The target is a ricin B lectin domain-containing protein from Trinickia.

Target sequence: MDFETIYLMTENGRFVCTDQFGDLTIKNDRADASCRQRAGWGAGESTVVLYNPAADRFWAVAPDPATPHVDGLVTAQKNEWTTFNYEFADADRTSMTLRTVNGDYVSRIDIGRPQAYLAASATNAGEASRFRVIRFADDAA

Starting minibinder: MTEKERKADAILQIALKNPKKYPLGSFRFALMVVDEAAKLGITPNDVYDYIERKLGIELFPEN

The predicted pose of the binder on its target:
Amino acid sequence: MDFETIYLMTENGRFVCTDQFGDLTIKNDRADASCRQRAGWGAGESTVVLYNPAADRFWAVAPDPATPHVDGLVTAQKNEWTTFNYEFADADRTSMTLRTVNGDYVSRIDIGRPQAYLAASATNAGEASRFRVIRFADDAA
Amino acid sequence: MTEKERKADAILQIALKNPKKYPLGSFRFALMVVDEAAKLGITPNDVYDYIERKLGIELFPEN
Repeated sequence: MDFETIYLMTENGRFVCTDQFGDLTIKNDRADASCRQRAGWGAGESTVVLYNPAADRFWAVAPDPATPHVDGLVTAQKNEWTTFNYEFADADRTSMTLRTVNGDYVSRIDIGRPQAYLAASATNAGEASRFRVIRFADDAA
Repeated sequence: MTEKERKADAILQIALKNPKKYPLGSFRFALMVVDEAAKLGITPNDVYDYIERKLGIELFPEN
């Protein structure tokens, strides 16, 4: 498994970071330390595990009965993680989608403010499910 | 109090009755607001504006 520090940015120019509760949120239009993700790329398969060092938490998908209009929330968890399937749209590997084992897309959920969150949905494969991958040359985190 | 404000207040009360599940400004709070606002025919921002005015807080501070 190859580990790499990246930023993930949505099509609206905001980065996936952590909020004041340690949860994943799409907020900053300039990346800071809370936006650094450690991507563990799977060997021989198109899989990835995502870890946020600032929160010391992994990306994980869990069903939430209180939010029935999505198939799962993408949250930050201390001791649980989801292995996502990735697909790049481009040869330079800069435009990516993430899917769960069930084929659900990790997608931006708008909340009526510039900040947004992530969920997995069987029906969403559009712009809200595309991430730009921005790579670090140099990171000790 | 307007009808919009009455609806927004009802949604605030959902969060206040279960503050461990819906900390104001959290992910679960925001998703509850989106769902409940849609049921009542108001926007999530109507609810956020009401709460911020009523409580004198900022729900989604930058950084």

All structures and binding outcomes here are computed predictions, with no experiments behind them.

## Design 1

According to the prediction, L24->F with A30->I made the binder far worse at holding the target. Loop residue L24 had only grazed the target's F21, while A30, in helix 2, rested against the target's I111. The mutant could not be placed with confidence, so no new contacts explained the loss, though either larger side chain may have crowded the interface. The starting design remained the baseline.

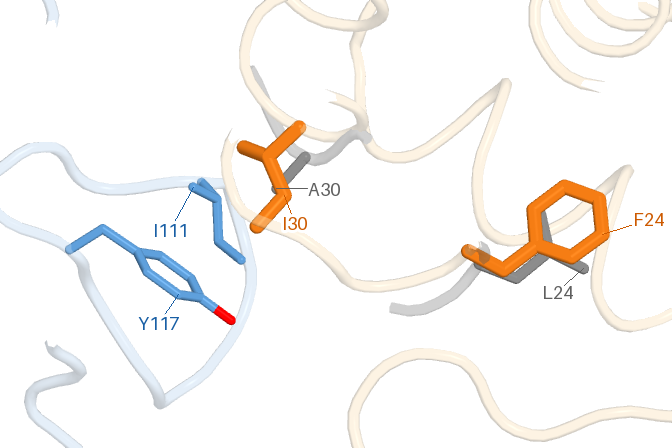
A30->I and L24->F near target residues I111 and Y117, with old side chains gray, new ones orange and the target's residues blue. The close-ups each come from a single predicted structure, whose polar contacts are dashed; the text goes by what most predictions agree on, which may be fewer bonds.

## Design 2

Given V34->I and D35->K, both in helix 2, the model expected improved binding. I34 met the target's I111 as valine had, offering a little more hydrocarbon. D35 had brushed the target's H69, and K35 found no lasting partner. The binder's F27 gained a backbone hydrogen bond to the target's D23, while its Y48 stopped packing against I111. Better hydrophobic filling was plausible, but neither mutation could be credited alone. This design became the baseline.

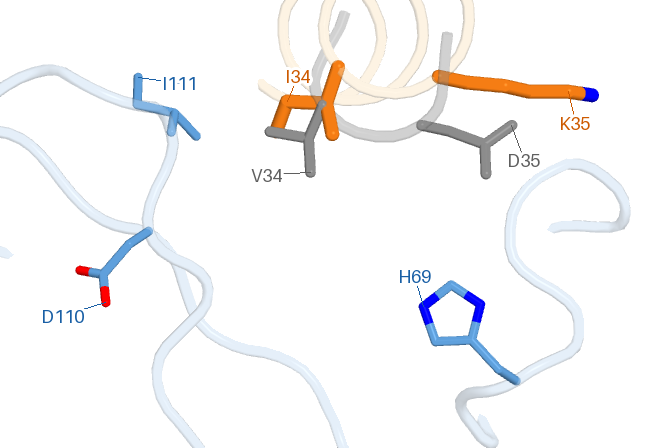
V34->I and D35->K with the target's H69, D110 and I111.

## Design 3

Following L31->W and E62->D, predicted binding was greatly reduced. From helix 2, L31 had lain against the target's T67 and L73; tryptophan kept T67 but exchanged L73 for V70 and I109. In the tail, E62 had rested on the target's P114, whereas the shorter aspartate only skimmed its K27, N28 and Q115. The rigid indole may have fitted this hydrophobic patch less well than leucine. Neither mutation was kept.

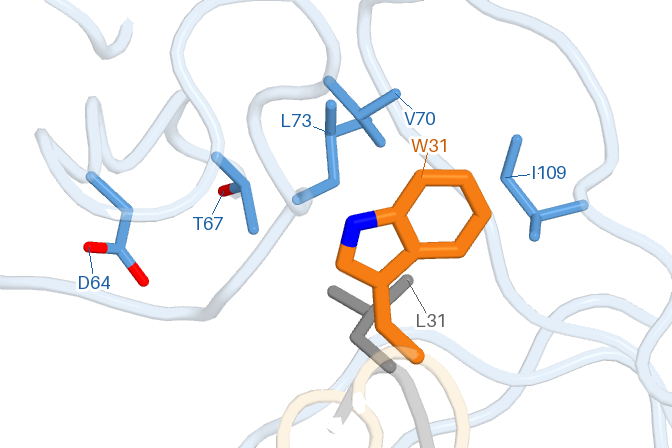
L31->W among the target's D64, T67, V70, L73 and I109.

## Design 4

Swapped into the baseline, F27->M and K39->E boosted predicted binding. In helix 2, methionine retained the ring's packing against the target's D23, L73 and Y117, but gave up I109, L118 and the backbone hydrogen bond to D23. Position 39 had no stable contact before or after.

The gains lay in the preceding binder loop, where K21 and Y22 settled against the target's A66 and Y22 hydrogen-bonded to its backbone. A slimmer, flexible side chain at 27 may have allowed this seating, although the charge reversal at 39 could also have contributed. Both mutations entered the baseline.

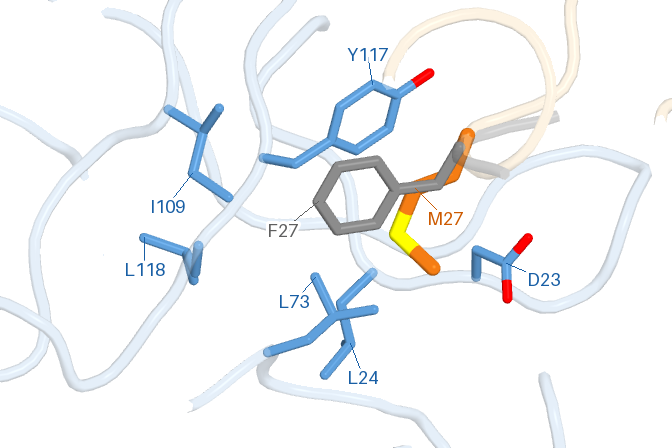
F27->M with the target's D23, L73, I109, Y117 and L118.

## Design 5

With M27->R and F60->D, the target was predicted to be bound less well than by the baseline. R27 preserved methionine's packing and added salt bridges to the target's D23 and D64. In the tail, D60 paired with the target's R113 but lost phenylalanine's contact with I111. The binder's R28 meanwhile lost its own bridge to D23, and A30 left I111. The new ion pairs apparently did not repay the lost pairing and hydrophobic cover, and the baseline stood.

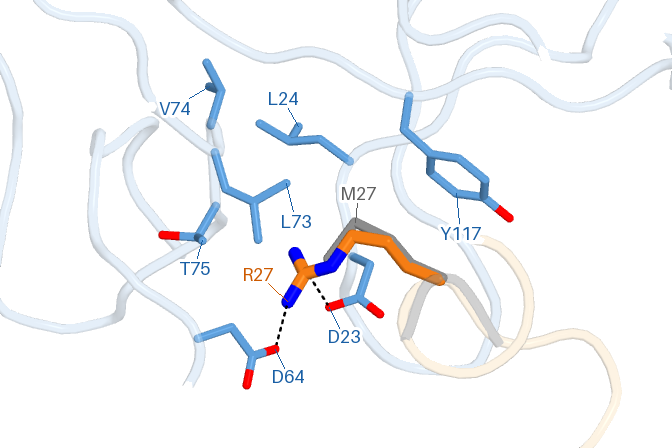
M27->R with the target's D23, D64, L73 and Y117.

## Design 6

For M27->L with I34->V, the computed call was far worse. Leucine kept the target's L73 and Y117 but no longer reached D23, while V34 still touched I111. The backbones of binder residues 25 and 27 formed hydrogen bonds to Y117, and K21 and Y22 came away from the target's A66. Branching at 27 may have reseated the loop, though the smaller residue at 34 could have shared the blame. The design was set aside.

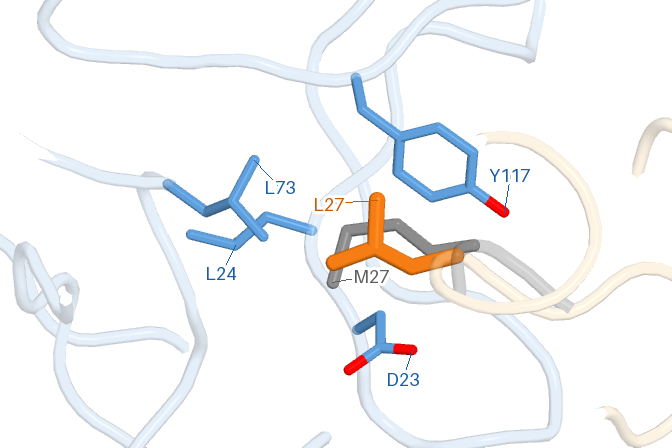
M27->L with the target's D23, L24, L73 and Y117.

## Design 7

According to the prediction, L24->P with M27->K weakened the binder's hold. Proline, like leucine, scarcely met the target's F21. The new lysine formed a salt bridge with the target's D23 but lost L73, and the binder's R28 again lost its bridge to D23. As with arginine, a positive charge at 27 seemed to compete with its neighbor for the same carboxylate. The baseline was unchanged.

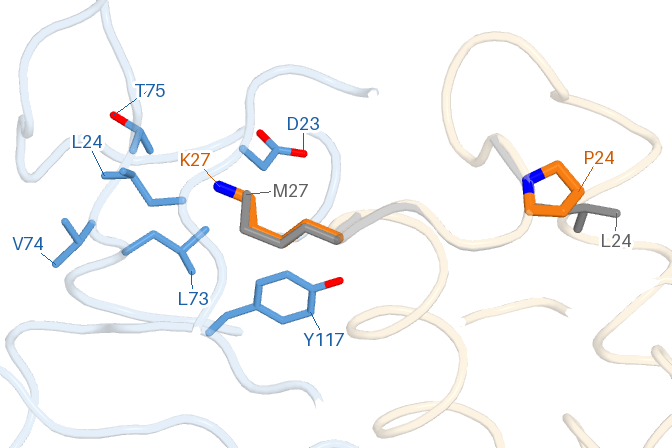
M27->K and L24->P near the target's D23, L73 and Y117.

## Design 8

Given A30->V and F60->Y, the model expected sharply diminished binding. V30 touched the target's Y117 as well as I111, and Y60 kept phenylalanine's partners on the target, I111, R113 and Q115. Farther off, the binder's Y22 lost A66 and its R28 stopped packing against D64. The local contacts did not explain so large a drop, although extra bulk at 30 may have propped helix 2 out of position. Both mutations were dropped.

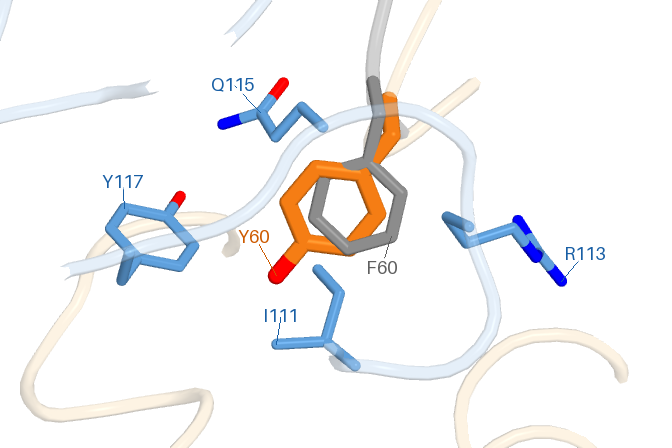
F60->Y with the target's I111, R113, Q115 and Y117.

## Design 9

Following P23->N and R28->H, modelled binding was much reduced. N23 stayed against the target's F21, as the loop proline had. R28, in helix 2, had formed salt bridges with the target's D23 and D64 while lying along A66 and T67; histidine managed only a hydrogen bond to D64. The binder's Y22 also left A66. Shorter and largely neutral, histidine probably could not serve this acidic site as arginine did. The baseline was retained.

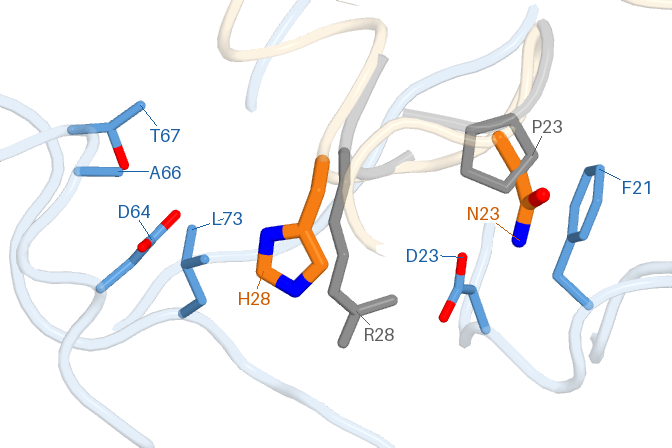
R28->H and P23->N with the target's F21, D23, D64, A66 and T67.

## Design 10

Introduced into the baseline, Y22->W and N63->E impaired predicted binding. Tryptophan still lay against the target's A66 but lacked tyrosine's hydrogen bond to its backbone. The binder's last residue barely reached the target's K27 in either form, so glutamate gained no salt bridge. The missing hydrogen bond was the likelier cost, and neither mutation was carried forward.

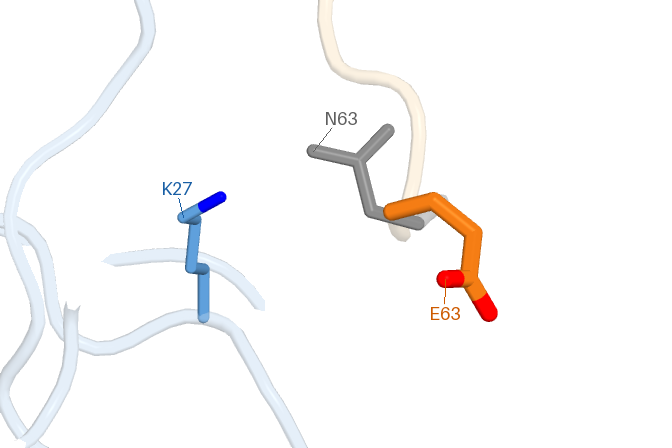
N63->E beside the target's K27.

## Design 11

With K21->L and R28->L, the model expected the target to be held less well than by the baseline. Neither leucine kept a stable contact: the binder lost K21's packing on the target's A66 and R28's whole network, including the bridges to D23 and D64. Its Y22 and L31 also lost hydrogen bonds to the same target loop. Leucine presumably lacked the reach and charge that this surface called for. The design was not adopted.

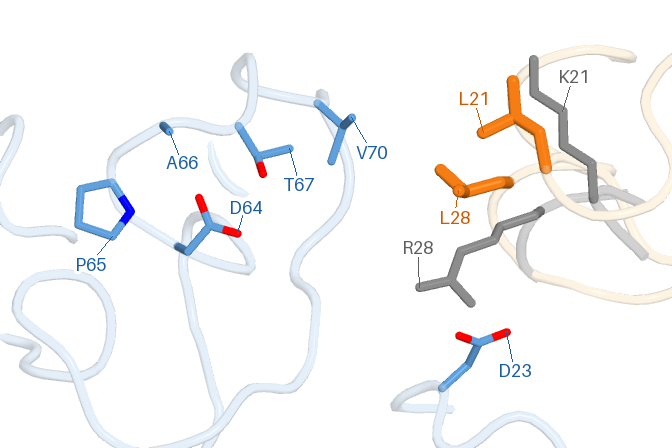
R28->L and K21->L with the target's D23, D64, A66 and T67.

## Design 12

For P44->S with F60->I, the prediction was far worse binding. In helix 3, serine turned proline's glancing contact with the target's I111 into a hydrogen bond to that residue's backbone. Isoleucine at 60, however, kept only the target's Q115, losing I111 and R113, and the binder's A30 and Y22 lost I111 and A66, respectively. A broad ring probably covered this loop better than a short branched chain could. The baseline stayed.

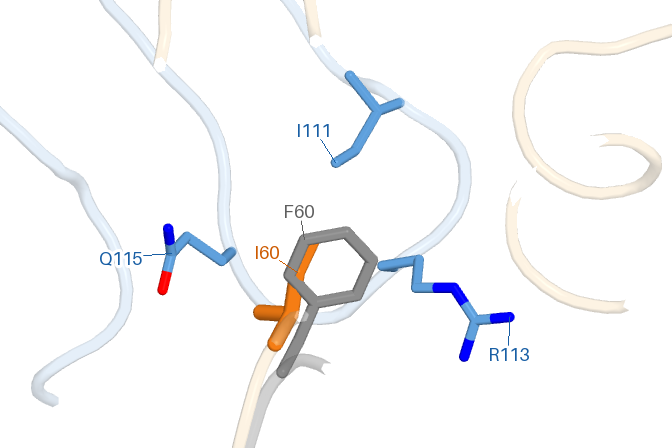
F60->I with the target's I111, R113 and Q115.

## Design 13

According to the prediction, Y22->E with P44->M made the binder much poorer at holding the target. M44 packed against the target's I111, which proline had hardly reached. E22 lost both tyrosine's packing and its hydrogen bond at the target's A66, and the binder's K21 and R28 lost A66 too. This suggested that the tyrosine helped hold its neighbors against that loop. Both mutations were discarded.

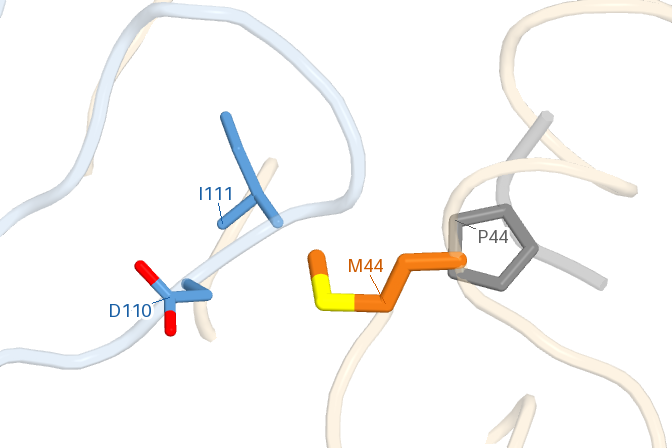
P44->M beside the target's D110 and I111.

## Design 14

Given K35->R and P61->D, the model expected diminished binding. In the current baseline, K35 lay against the target's H69. Arginine went instead to A66, packing there and hydrogen-bonding to the backbone, while the binder's K21 and Y22 lost that residue. D61 only grazed the target's K27 and Q115, where proline had made no lasting contact. Arginine may have displaced the loop residues from their site. The baseline was kept.

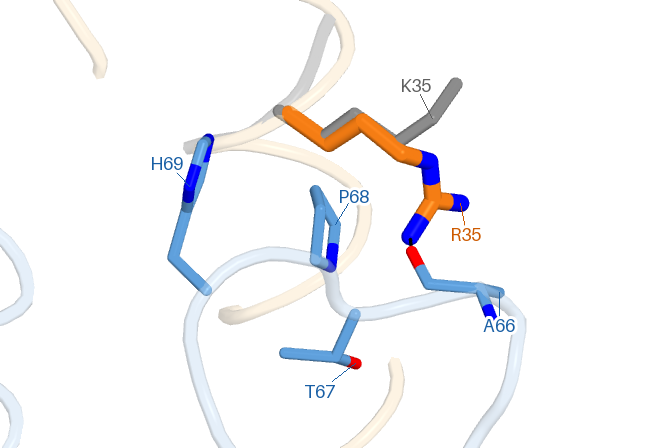
K35->R with the target's A66, T67, P68 and H69.

## Design 15

Following K21->Q and E52->L, predicted binding was essentially unaltered. Glutamine packed against the target's A66 as lysine had, suggesting that this contact needed no charge. L52, in helix 3, gave up the salt bridge to the target's R113, and the binder's E62 lost its bridge to the target's R14. Both bridges seemed dispensable here, the former perhaps because the binder's D49 also paired with R113. With no gain, the baseline stood.

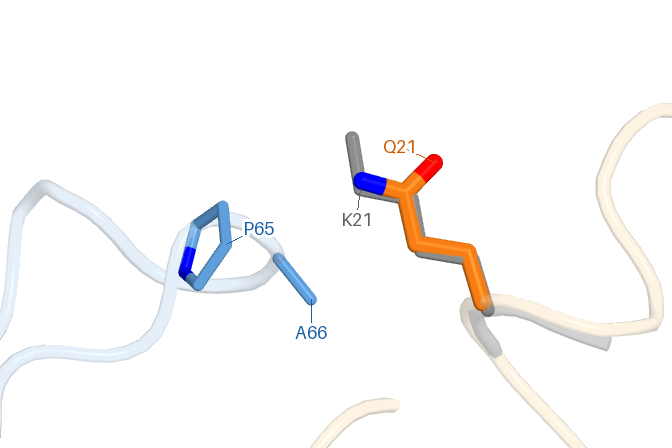
K21->Q beside the target's P65 and A66.

## Design 16

Placed in the baseline, M27->L and N45->D severely impaired modelled binding. Leucine this time kept the target's D23 and Y117 but lost L73. In helix 3, N45 had hydrogen-bonded to the target's R113 and the backbone of G112; aspartate, unable to donate a hydrogen bond, made only a salt bridge to R113. As in design 6, the binder's G25 bonded to Y117 while K21 and Y22 left A66, pointing toward the shared leucine. Neither mutation was retained.

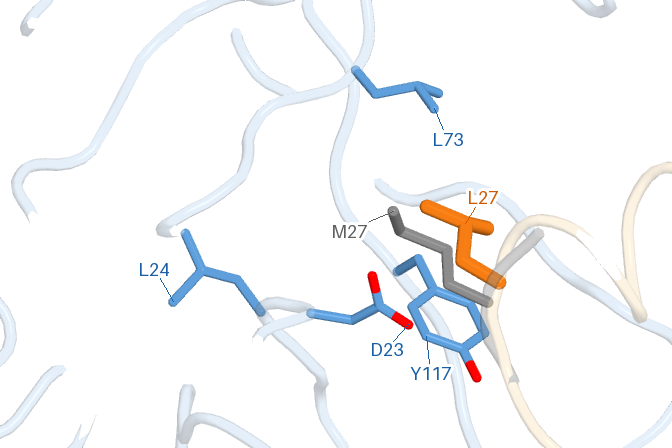
M27->L in this design, with the target's D23, L73 and Y117.

## Design 17

With E52->I and P61->L, the target was predicted to be bound far less well than by the baseline. I52 traded the salt bridge to the target's R113 for packing, and L61 found the target's K27, P114 and Q115. The whole binder shifted, and its K21 and Y22 lost A66. Since design 15 had tolerated losing E52's charge, the new tail contacts or the branching of isoleucine were likelier causes. The design was rejected.

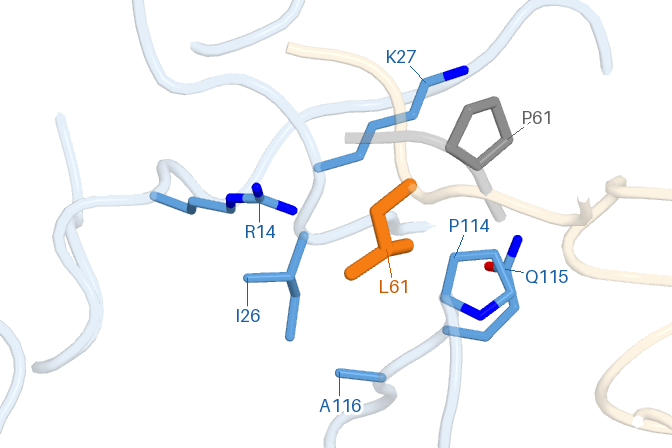
P61->L with the target's K27, P114 and Q115, the old binder laid onto the new pose.

## Design 18

For I34->E with P61->S, the computed verdict was far worse. Glutamate hardly touched the target's I111, against which isoleucine had packed, and S61 merely brushed the target's Q20. The binder's L31 lost I109, its Y48 lost a hydrogen bond to the I111 backbone, and its E62 lost R14. A carboxylate was probably a poor partner for the nonpolar I111, though removing proline may also have loosened the tail. The baseline remained.

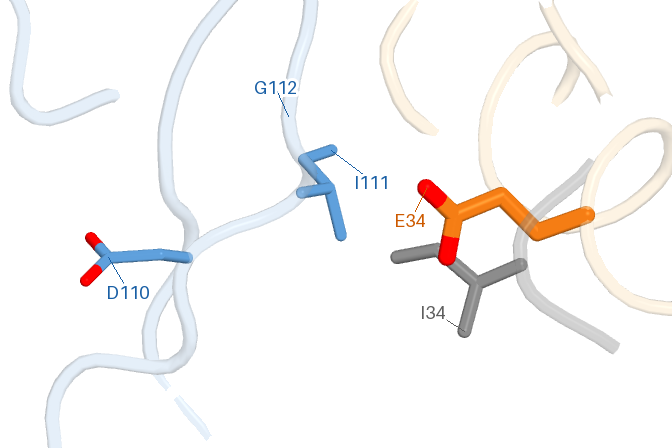
I34->E with the target's D110, I111 and G112.

## Design 19

According to the prediction, P23->K with M27->L left the binder far worse at holding the target. K23 kept proline's contact with the target's F21, but leucine retained only Y117, losing D23 and L73. Once again the binder's G25 bonded to Y117 and its K21 and Y22 left A66. This recurrence alongside different companion mutations implicated L27, although it was never tested alone. Neither mutation was kept.

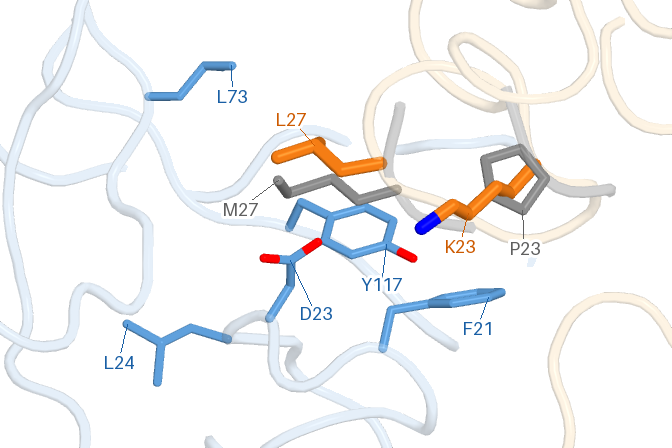
M27->L and P23->K with the target's F21, D23, L73 and Y117.

## What the predictions favor

The best overall was design 4, carrying F27->M, V34->I, D35->K and K39->E. It had a confidently modelled interface and was predicted to bind far better than the start.

Final sequence: MTEKERKADAILQIALKNPKKYPLGSMRFALMVIKEAAELGITPNDVYDYIERKLGIELFPEN

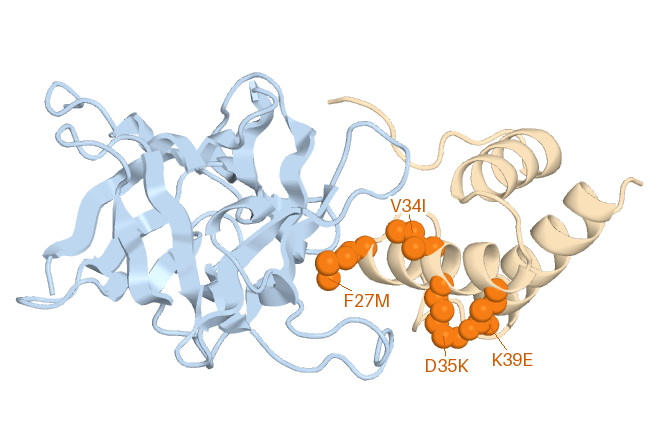
The whole final complex, with the target pale blue, the binder pale orange and side chains that differ from the start as orange spheres.

Because mutations came in pairs, preferences at single positions remain inferences. The predictions favor a helix 2 with closely fitted nonpolar side chains: flexible M27 against the target's L73 and Y117, L31 on T67, V70, L73 and I109, and small A30 with I34 against I111. Beside these, they favor a long positive R28 for the target's D23 and D64, and Y22 for both packing and hydrogen bonding at A66.

On the target's I111 to Q115 loop, the favored binder offers the plain aromatic ring of F60, hydrogen bonds from N45 and Y48, and the negative charge of D49 for R113. The charges at binder positions 21 and 52 appear optional.

The predictions argue against leucine or a positive charge at 27, added bulk at 30 or 31, an acid at 34, and replacing Y22, R28, F60 or P61. New salt bridges and hydrogen bonds did not improve predicted binding when they came with the loss of established contacts, most often those with the target's A66.